Mutational analysis of a minibinder against the Providencia usher protein PapC

Target, from the Providencia outer membrane usher protein PapC: MSTYVSHSADAGQVQVTGSLSDSMTSLSMTMSGSVTATQHGISAHRLTYRDQSRLVVDVPNAQGVMIENGHATTNSRGLATISNVPTYYNMEYKVDVNNLPDTVNIDDNVLASTLTDGAIGYAKMDADIGKSLITRIKLANGQYPPLGSVVKNNVTGKVSGIIAESGIVYLTGLNMGDQLSVNWGDAQACTFLADSLLAKSSDSIACRH

Starting binder, 68 residues: EVLIAIIRPDPDNPGLYRIEFYNPRRKTTIEEPGVLYTRAEAEAEIEKARRNLGGQKQRILTVVVEAA

This is the structural model for those sequences.
């Protein structure tokens, strides 16, 4: 009598085979998979066939992020490798944002991939890394910025939030030392430091010219 | 839909180039680390991609970045 068990994971496949007869008992184990090393790091993944390409997805500072339909999950370095990506073909892969760490925010969770034959592709997710919080922005005159004003992080160049009613804003990507600006029209209207929000949980912050 | 193929000089290997594919709709850039081409080889790879992507109704625009 022979029995086998096979398990496929994002890092590879394990197969265990057992055999039992009147004269012999045997147990064997087979492991398969691939490892990809680039200047951006190392990741283990499913077996890559010779004529297929692979895509390394980098989600900075985010372990355990799943790439749906790619059968890949980010490791401790934030790398996941999708095996067997078609070449010269536009593929789309969906990042599972429900399992993102609290400090990671991704605006568009879909990756579009085009690779040359046999290539190891690399894509870095455009992610806001930093604290997220809700606060109220007040101008020096006690009024609020106009609805729809854009809050930009002057250190990273990324949008941190958009002003809602009564100066309420959900800010993302806040790090100590970051300066943020509130913008409407074509000009930077005022600034504030993330340090004040991160050091104490303020319900509001003054935005200075 | 339009895909942008970028031929970029490799900073560590003068005279050699890398290919990047940028999708403006998804704002996704795919680089191919460890693969270097001469200028002519890079253009040939993009032409192969152009032929295959035509079946997906995608056009490739090629951008060449000049060496500093």
């Amino acid at each position: 009598m022979s029995t086998y068990v096979s398990h496929s994971a994002d890092a590879g496949q394990v197969q265990v085979t057992g055999s039992l007869s009147d004269s012999m008992t045997s147990l064997s184990m087979t492991m398969s998979g691939s490892v990809t090393a680039t200047q951006h790091g190392i990741s283990a993944h499913r077996l890559t066939y010779r004529d297929q390409s692979r895509l390394v997805v980098d989600v900075p500072n985010a372990q355990g992020v799943m790439i749906e339909n790619g059968h890949a999950t980010t490791n401790s370095r934030g790398l996941a490798t999708i095996s067997n990506v078609p070449t010269y073909y536009n593929m789309e892969y969906k990042v599972d944002v429900n399992n993102l760490p609290d400090t990671v925010n991704i605006d568009d969770n879909v990756l579009a991939s085009t690779l040359t034959d046999g290539a190891i592709g690399y894509a870095k997710m455009d992610a806001d890394i930093g604290k997220s919080l809700i606060t109220r922005i007040k101008l020096a005159n006690g009024q609020y910025p106009p609805l729809g004003s854009v809050v930009k992080n002057n250190v990273t160049g990324k949008v941190s939030g958009i002003i809602a009613e009564s100066g309420i804003v959900y800010l993302t990507g806040l790090n100590m030392g970051d300066q943020l600006s509130v913008n409407w029209g074509d000009a930077q209207a005022c600034t504030f430091l993330a340090d004040s929000l991160l050091a104490k949980s303020s319900d509001s912050i003054a935005c200075r010219h | 839909e339009v895909l942008i193929a970028i031929i970029r000089p490799d900073p560590d290997n003068p005279g050699l180039y890398r290919i990047e594919f940028y999708n403006p709709r998804r704002k996704t850039t795919i680089e191919e680390p460890g693969v270097l081409y001469t200028r002519a080889e890079a253009e040939a790879e993009i032409e192969k991609a152009r032929r295959n992507l035509g079946g997906q109704k995608q056009r490739i625009l090629t951008v060449v970045v000049e060496a500093a």

The site consisted of target β-strands and neighboring loops. Binder strand 3 paired with the backbone of target Y122, strand 2 rested on target A112, T114 and T116, and helix 1 and the following loop covered target Y88, Y89 and N90. All structures and outcomes were computed, and none was tested experimentally. Each step mutated the parent sequence, meaning the best binder up to that point.

1. I30F+E31P was strongly disfavored by the calculation. In the parent sequence, I30 on strand 3 lay against target L55, S113 and A123, while E31 hydrogen-bonded to target H40 and the Y122 backbone. The mutant could not be placed reliably and was dropped. Proline lacks an amide hydrogen and may have disrupted strand pairing, although the bulkier phenylalanine could also have contributed.

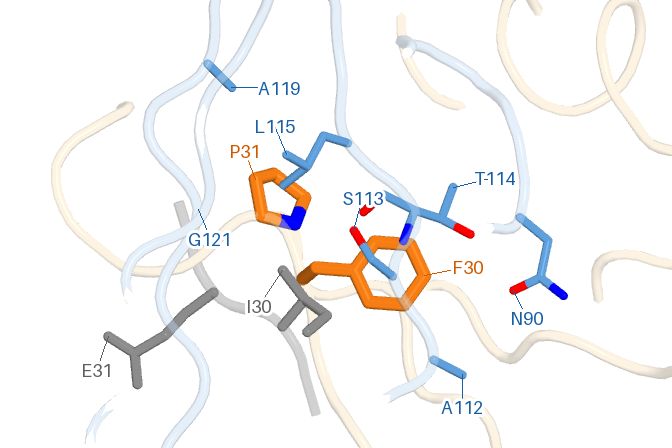
I30F+E31P overlaid on the earlier pose near target S113, L115 and G121, with old side chains gray, new ones orange and target residues blue. Dashes in these pictures mark polar contacts in a single prediction; the discussion ignores those that don't recur across predictions.

2. I30L+P33A+G34N+L53G ranked better and became the parent sequence. Just beyond strand 3, A33 formed a backbone hydrogen bond with target I120, and N34 bonded to the backbone of target G118 and I120, where glycine had made no lasting contact. L30 exchanged target A123 for L115, while G53 largely withdrew from the target Y89 loop. The added backbone bonds plausibly drove the gain, but no mutation was tested alone.

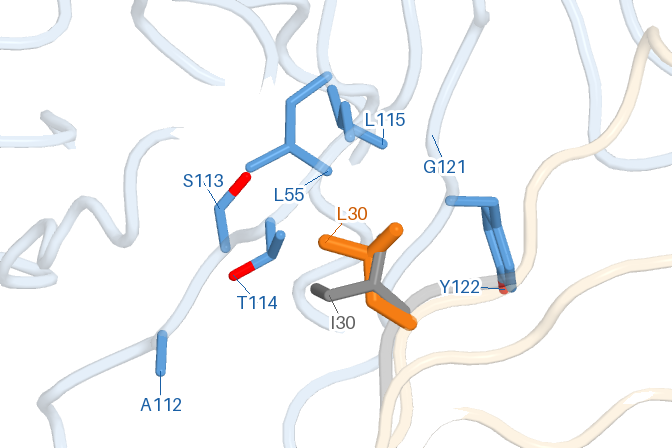
I30L beside target L55, S113 and L115.

3. L30V+A49L was predicted to stabilize the complex, and both mutations were kept. V30 retained target S113 and L115 and traded L55 for G121. On helix 1, L49 reached target T114 as well as Y88, which alanine had already touched. Binder T28 also gained a bond to the target A112 backbone. Valine's preference for strands and leucine's longer reach may both have helped.

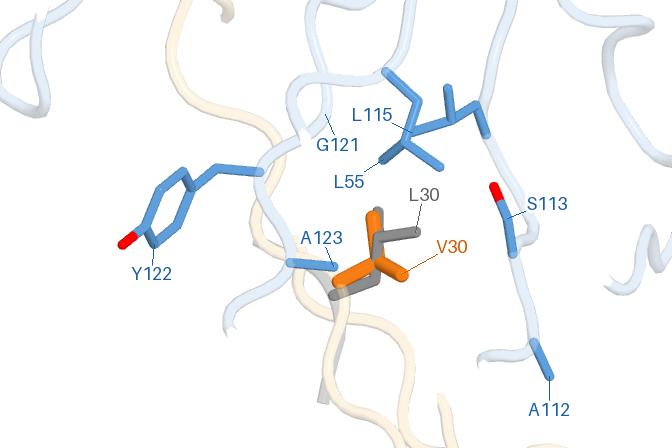
L30V among target L55, S113, L115 and G121.

4. N23W+V30M+E31M+L49W ranked far worse and was discarded. W23 and M30 touched more target residues than their predecessors, and W49 added a hydrogen bond to target T114. However, M31 lost the bonds to target Q39 and H40, binder R25 lost its salt bridge to target E92, and binder F21 separated from target T116. Three enlarged side chains converging on target T114 may have displaced neighboring contacts.

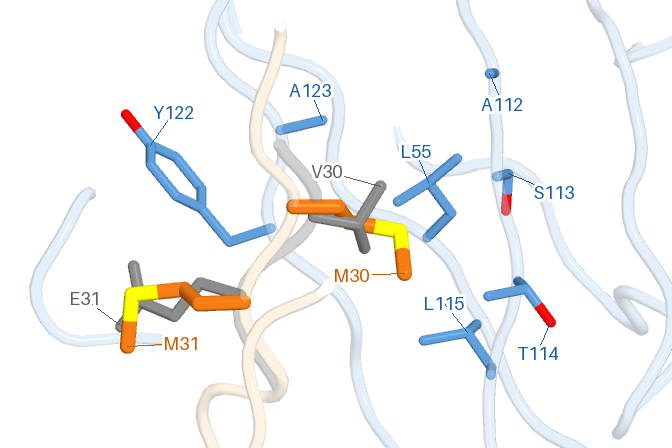
V30M+E31M with target L55, T114, L115 and Y122.

5. E31A+Y37L was heavily disfavored, leaving the parent sequence in place. The mutations removed side chains that had hydrogen-bonded to the target, E31 to Q39 and H40, and loop residue Y37 to T116. No dependable pose emerged, so the penalty could not be traced to either loss.

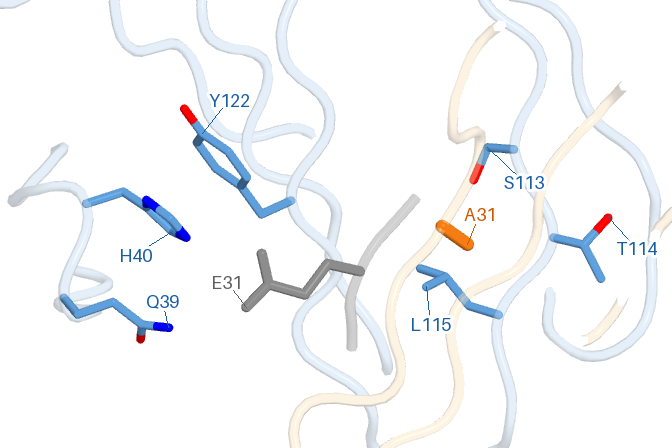
E31A superimposed on the earlier pose near target Q39, H40 and Y122.

6. R26F+E31Q ranked about level with the parent sequence and was not adopted. In the loop before strand 3, F26 gave up arginine's salt bridges to target E92 and D108 and simply lay against E92 and V110. Q31 lost the bonds to target Q39 and H40 but still paired with the Y122 backbone. Neither binder charge appeared essential, unless the two mutations offset each other.

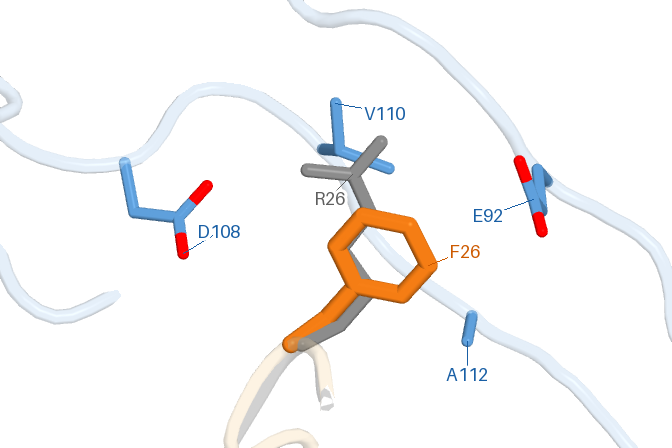
R26F facing target E92, D108 and V110.

7. R25Y+Y37F left predicted binding essentially unchanged, and the parent sequence was retained. R25 had formed a salt bridge with target E92, and Y37 a hydrogen bond with target T116. Neither replacement engaged the target consistently, suggesting that these two loop contacts contributed little.

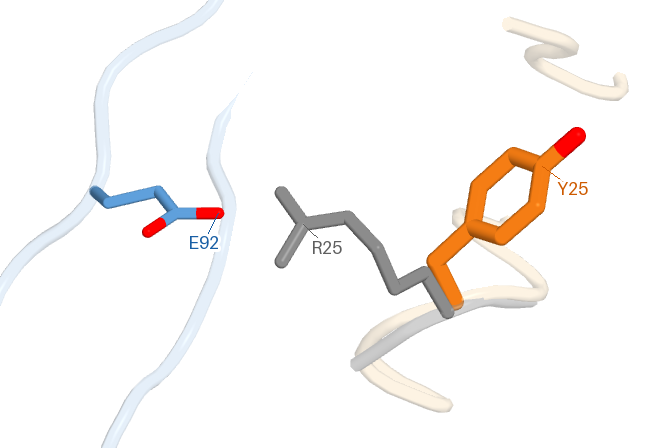
R25Y and target E92.

8. R26H+V35I was favored by the calculation and carried forward. H26 replaced two salt bridges with a hydrogen bond to target D108 and stayed against V110. Loop residue I35 touched target A119, as valine had. Binder R25 lost its salt bridge, and binder E1 approached the like-charged target E92. These contacts did not readily explain the gain, although isoleucine may have covered target A119 more fully.

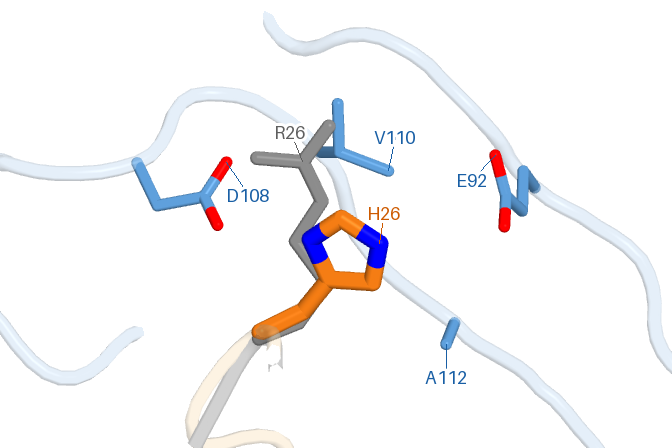
R26H near target E92, D108 and V110, with the old binder laid onto the new pose.

9. F21Y+E45K was predicted to weaken binding greatly and was rejected. On strand 2, F21 had rested on target T114 and T116, which Y21 only grazed. On helix 1, K45 stayed against target T116 but lost glutamate's hydrogen bond to Y88. Binder Y37 also lost its bond to target T116. Either a poorly accommodated hydroxyl or the charge reversal could have been responsible.

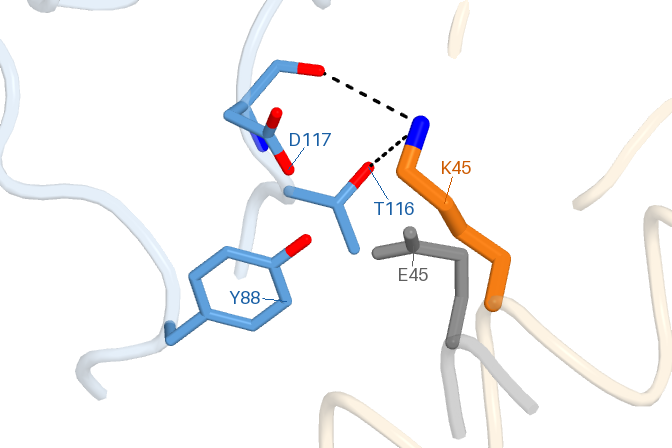
E45K with target Y88, T116 and D117.

10. I4L+P24A+H26S+Q58H ranked much worse and was set aside. Of the original residues, only H26 had engaged the target firmly, through D108 and V110. Q58 had merely brushed target N90 and T114, and I4 and P24 had made no persistent contact. With no reliable pose for the mutant, loss of the histidine contacts could not be distinguished from effects on the binder's own shape, such as a looser loop without proline.

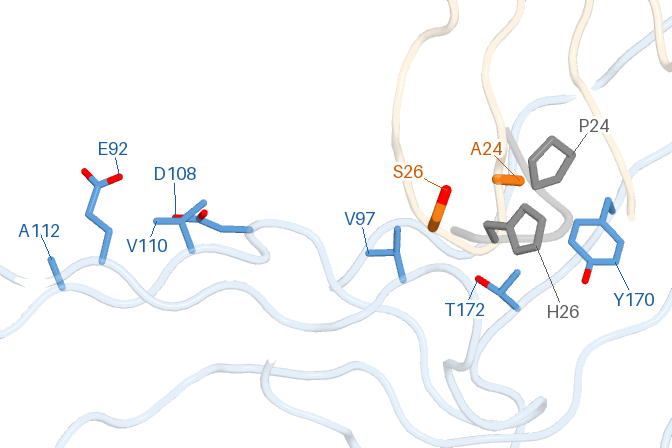
H26S+P24A with target E92, D108, V110 and A112.

11. T28I+Y37R was predicted to strengthen binding and gave the new parent sequence. On strand 3, T28 had touched target L111, whereas I28 also reached A112 and A123, a nonpolar patch suited to its hydrocarbon side chain. R37 preserved the hydrogen bond to target T116. Binder E1 moved away from target E92, and binder K48 lost a salt bridge to target D117. Better packing at position 28 was a plausible cause, though it was not isolated.

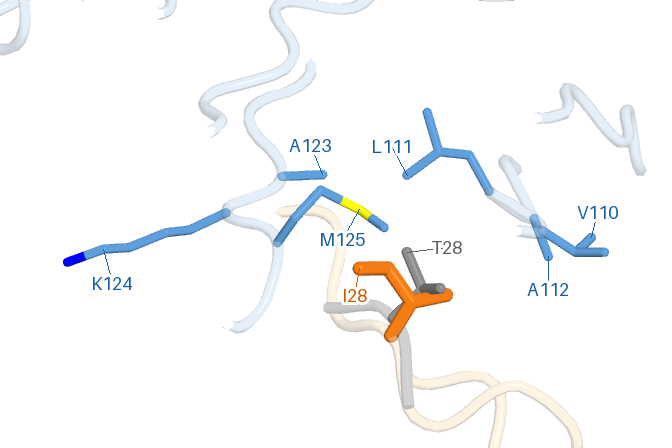
T28I against target L111, A112 and A123.

12. P9Q+G53F made no appreciable difference to the ranking and was not kept. Position 9 on strand 1 had no stable target contact before or after. Loop residue F53 covered target Y88, Y89 and N90, where glycine had only skimmed Y88, and further contacts appeared with target S132, I134 and Y170. The broader footprint brought no computed benefit, for reasons the contacts did not reveal.

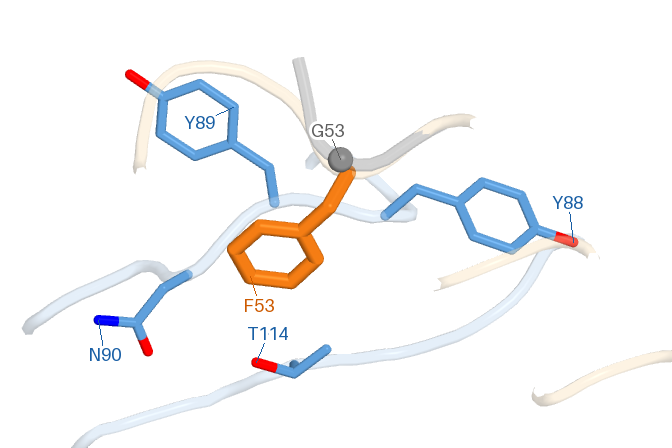
G53F beside target Y88, Y89 and N90, with the old binder superimposed on the new pose.

13. R37H+E45Q was neither favored nor disfavored, so the parent sequence stood. H37 lost the bond to target T116, which again seemed dispensable. Q45 kept both the hydrogen bond to target Y88 and the contact with T116. Together with step 9, this suggested that bonding to target Y88 mattered more than a negative charge at binder position 45.

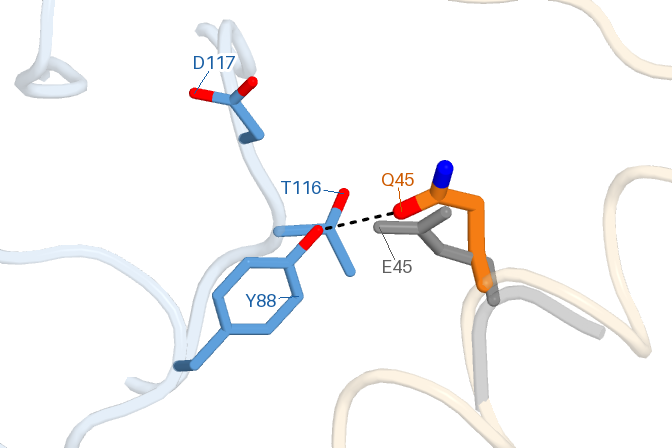
E45Q near target Y88, T116 and D117.

14. F21Q+E45V+Q56R+Q58M was predicted to destabilize the complex severely and was discarded. It removed the binder's aromatic ring from target T114 and T116 and its hydrogen-bonding group at position 45 from target Y88. It also replaced Q56, which had bonded to the target N90 backbone, and the peripheral Q58. The mutant had no trustworthy pose, but the result echoed step 9, which had also altered positions 21 and 45.

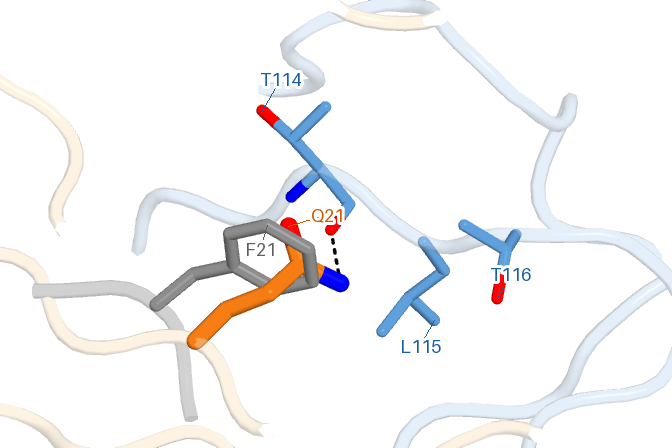
F21Q with target T114, L115 and T116.

15. H26N+N34I+G54V+Q56L ranked far below the parent sequence and was not adopted. N26 lost the hydrogen bond to target D108, I34 those to the backbone of target G118 and I120, and L56 that to the target N90 backbone. V54 made no lasting contact, and binder I28 slipped from target A112 and A123 toward M125. Isoleucine and leucine side chains cannot hydrogen-bond, so lost polar anchoring probably contributed.

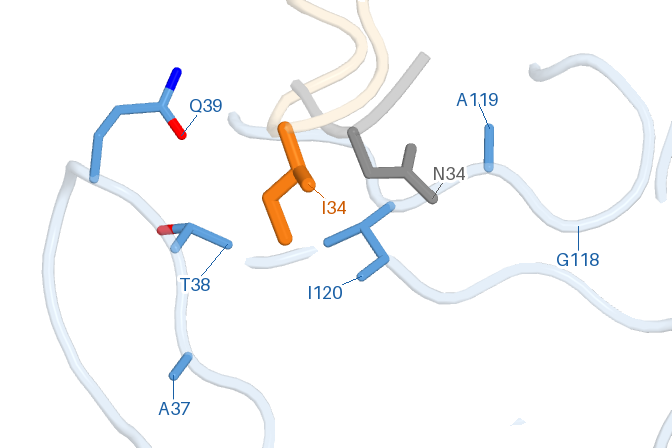
N34I among target T38, G118, A119 and I120.

The best design overall was that of step 11, which ranked far better than the start and had a confidently predicted interface. It carried R26H+T28I+I30V+P33A+G34N+V35I+Y37R+A49L+L53G.

Final binder: EVLIAIIRPDPDNPGLYRIEFYNPRHKITVEEANILRTRAEAEAEIEKLRRNGGGQKQRILTVVVEAA

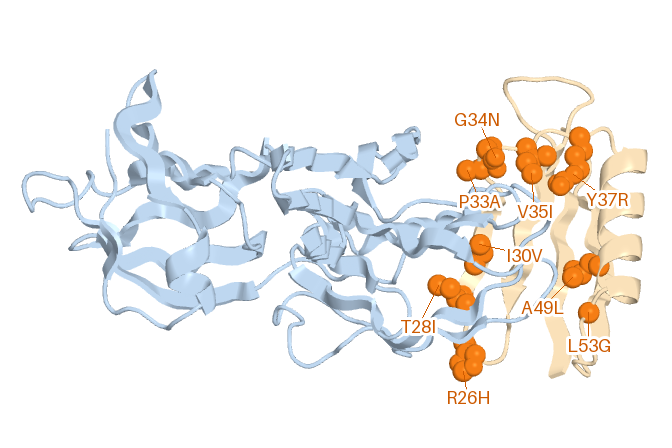
The final complex, with the target pale blue, the binder pale orange and side chains that differ from the start as orange spheres.

The predictions favored a binder whose strand 3 and following loop paired with the backbone of target Y122 and I120. Because mutations always came in groups, preferences at single positions remained inferences. Along this binder segment they pointed to isoleucine at 28, a compact aliphatic residue at 30, glutamate or glutamine at 31, alanine at 33, asparagine at 34 and isoleucine at 35. Binder E32 bonded to target T116 but was never varied.

Around that segment, the favored design placed F21 on target T114 and T116, L49 on Y88 and T114, and hydrogen-bonding side chains at 26, 45 and 56 against target D108, Y88 and N90, respectively. Binder positions 25, 37 and 53 tolerated some variation, and salt bridges to target E92 appeared optional. The calculation disfavored combinations that put proline in strand 3, crowded large side chains around target T114, replaced F21 and E45 together, or removed the amide side chains at 34 and 56.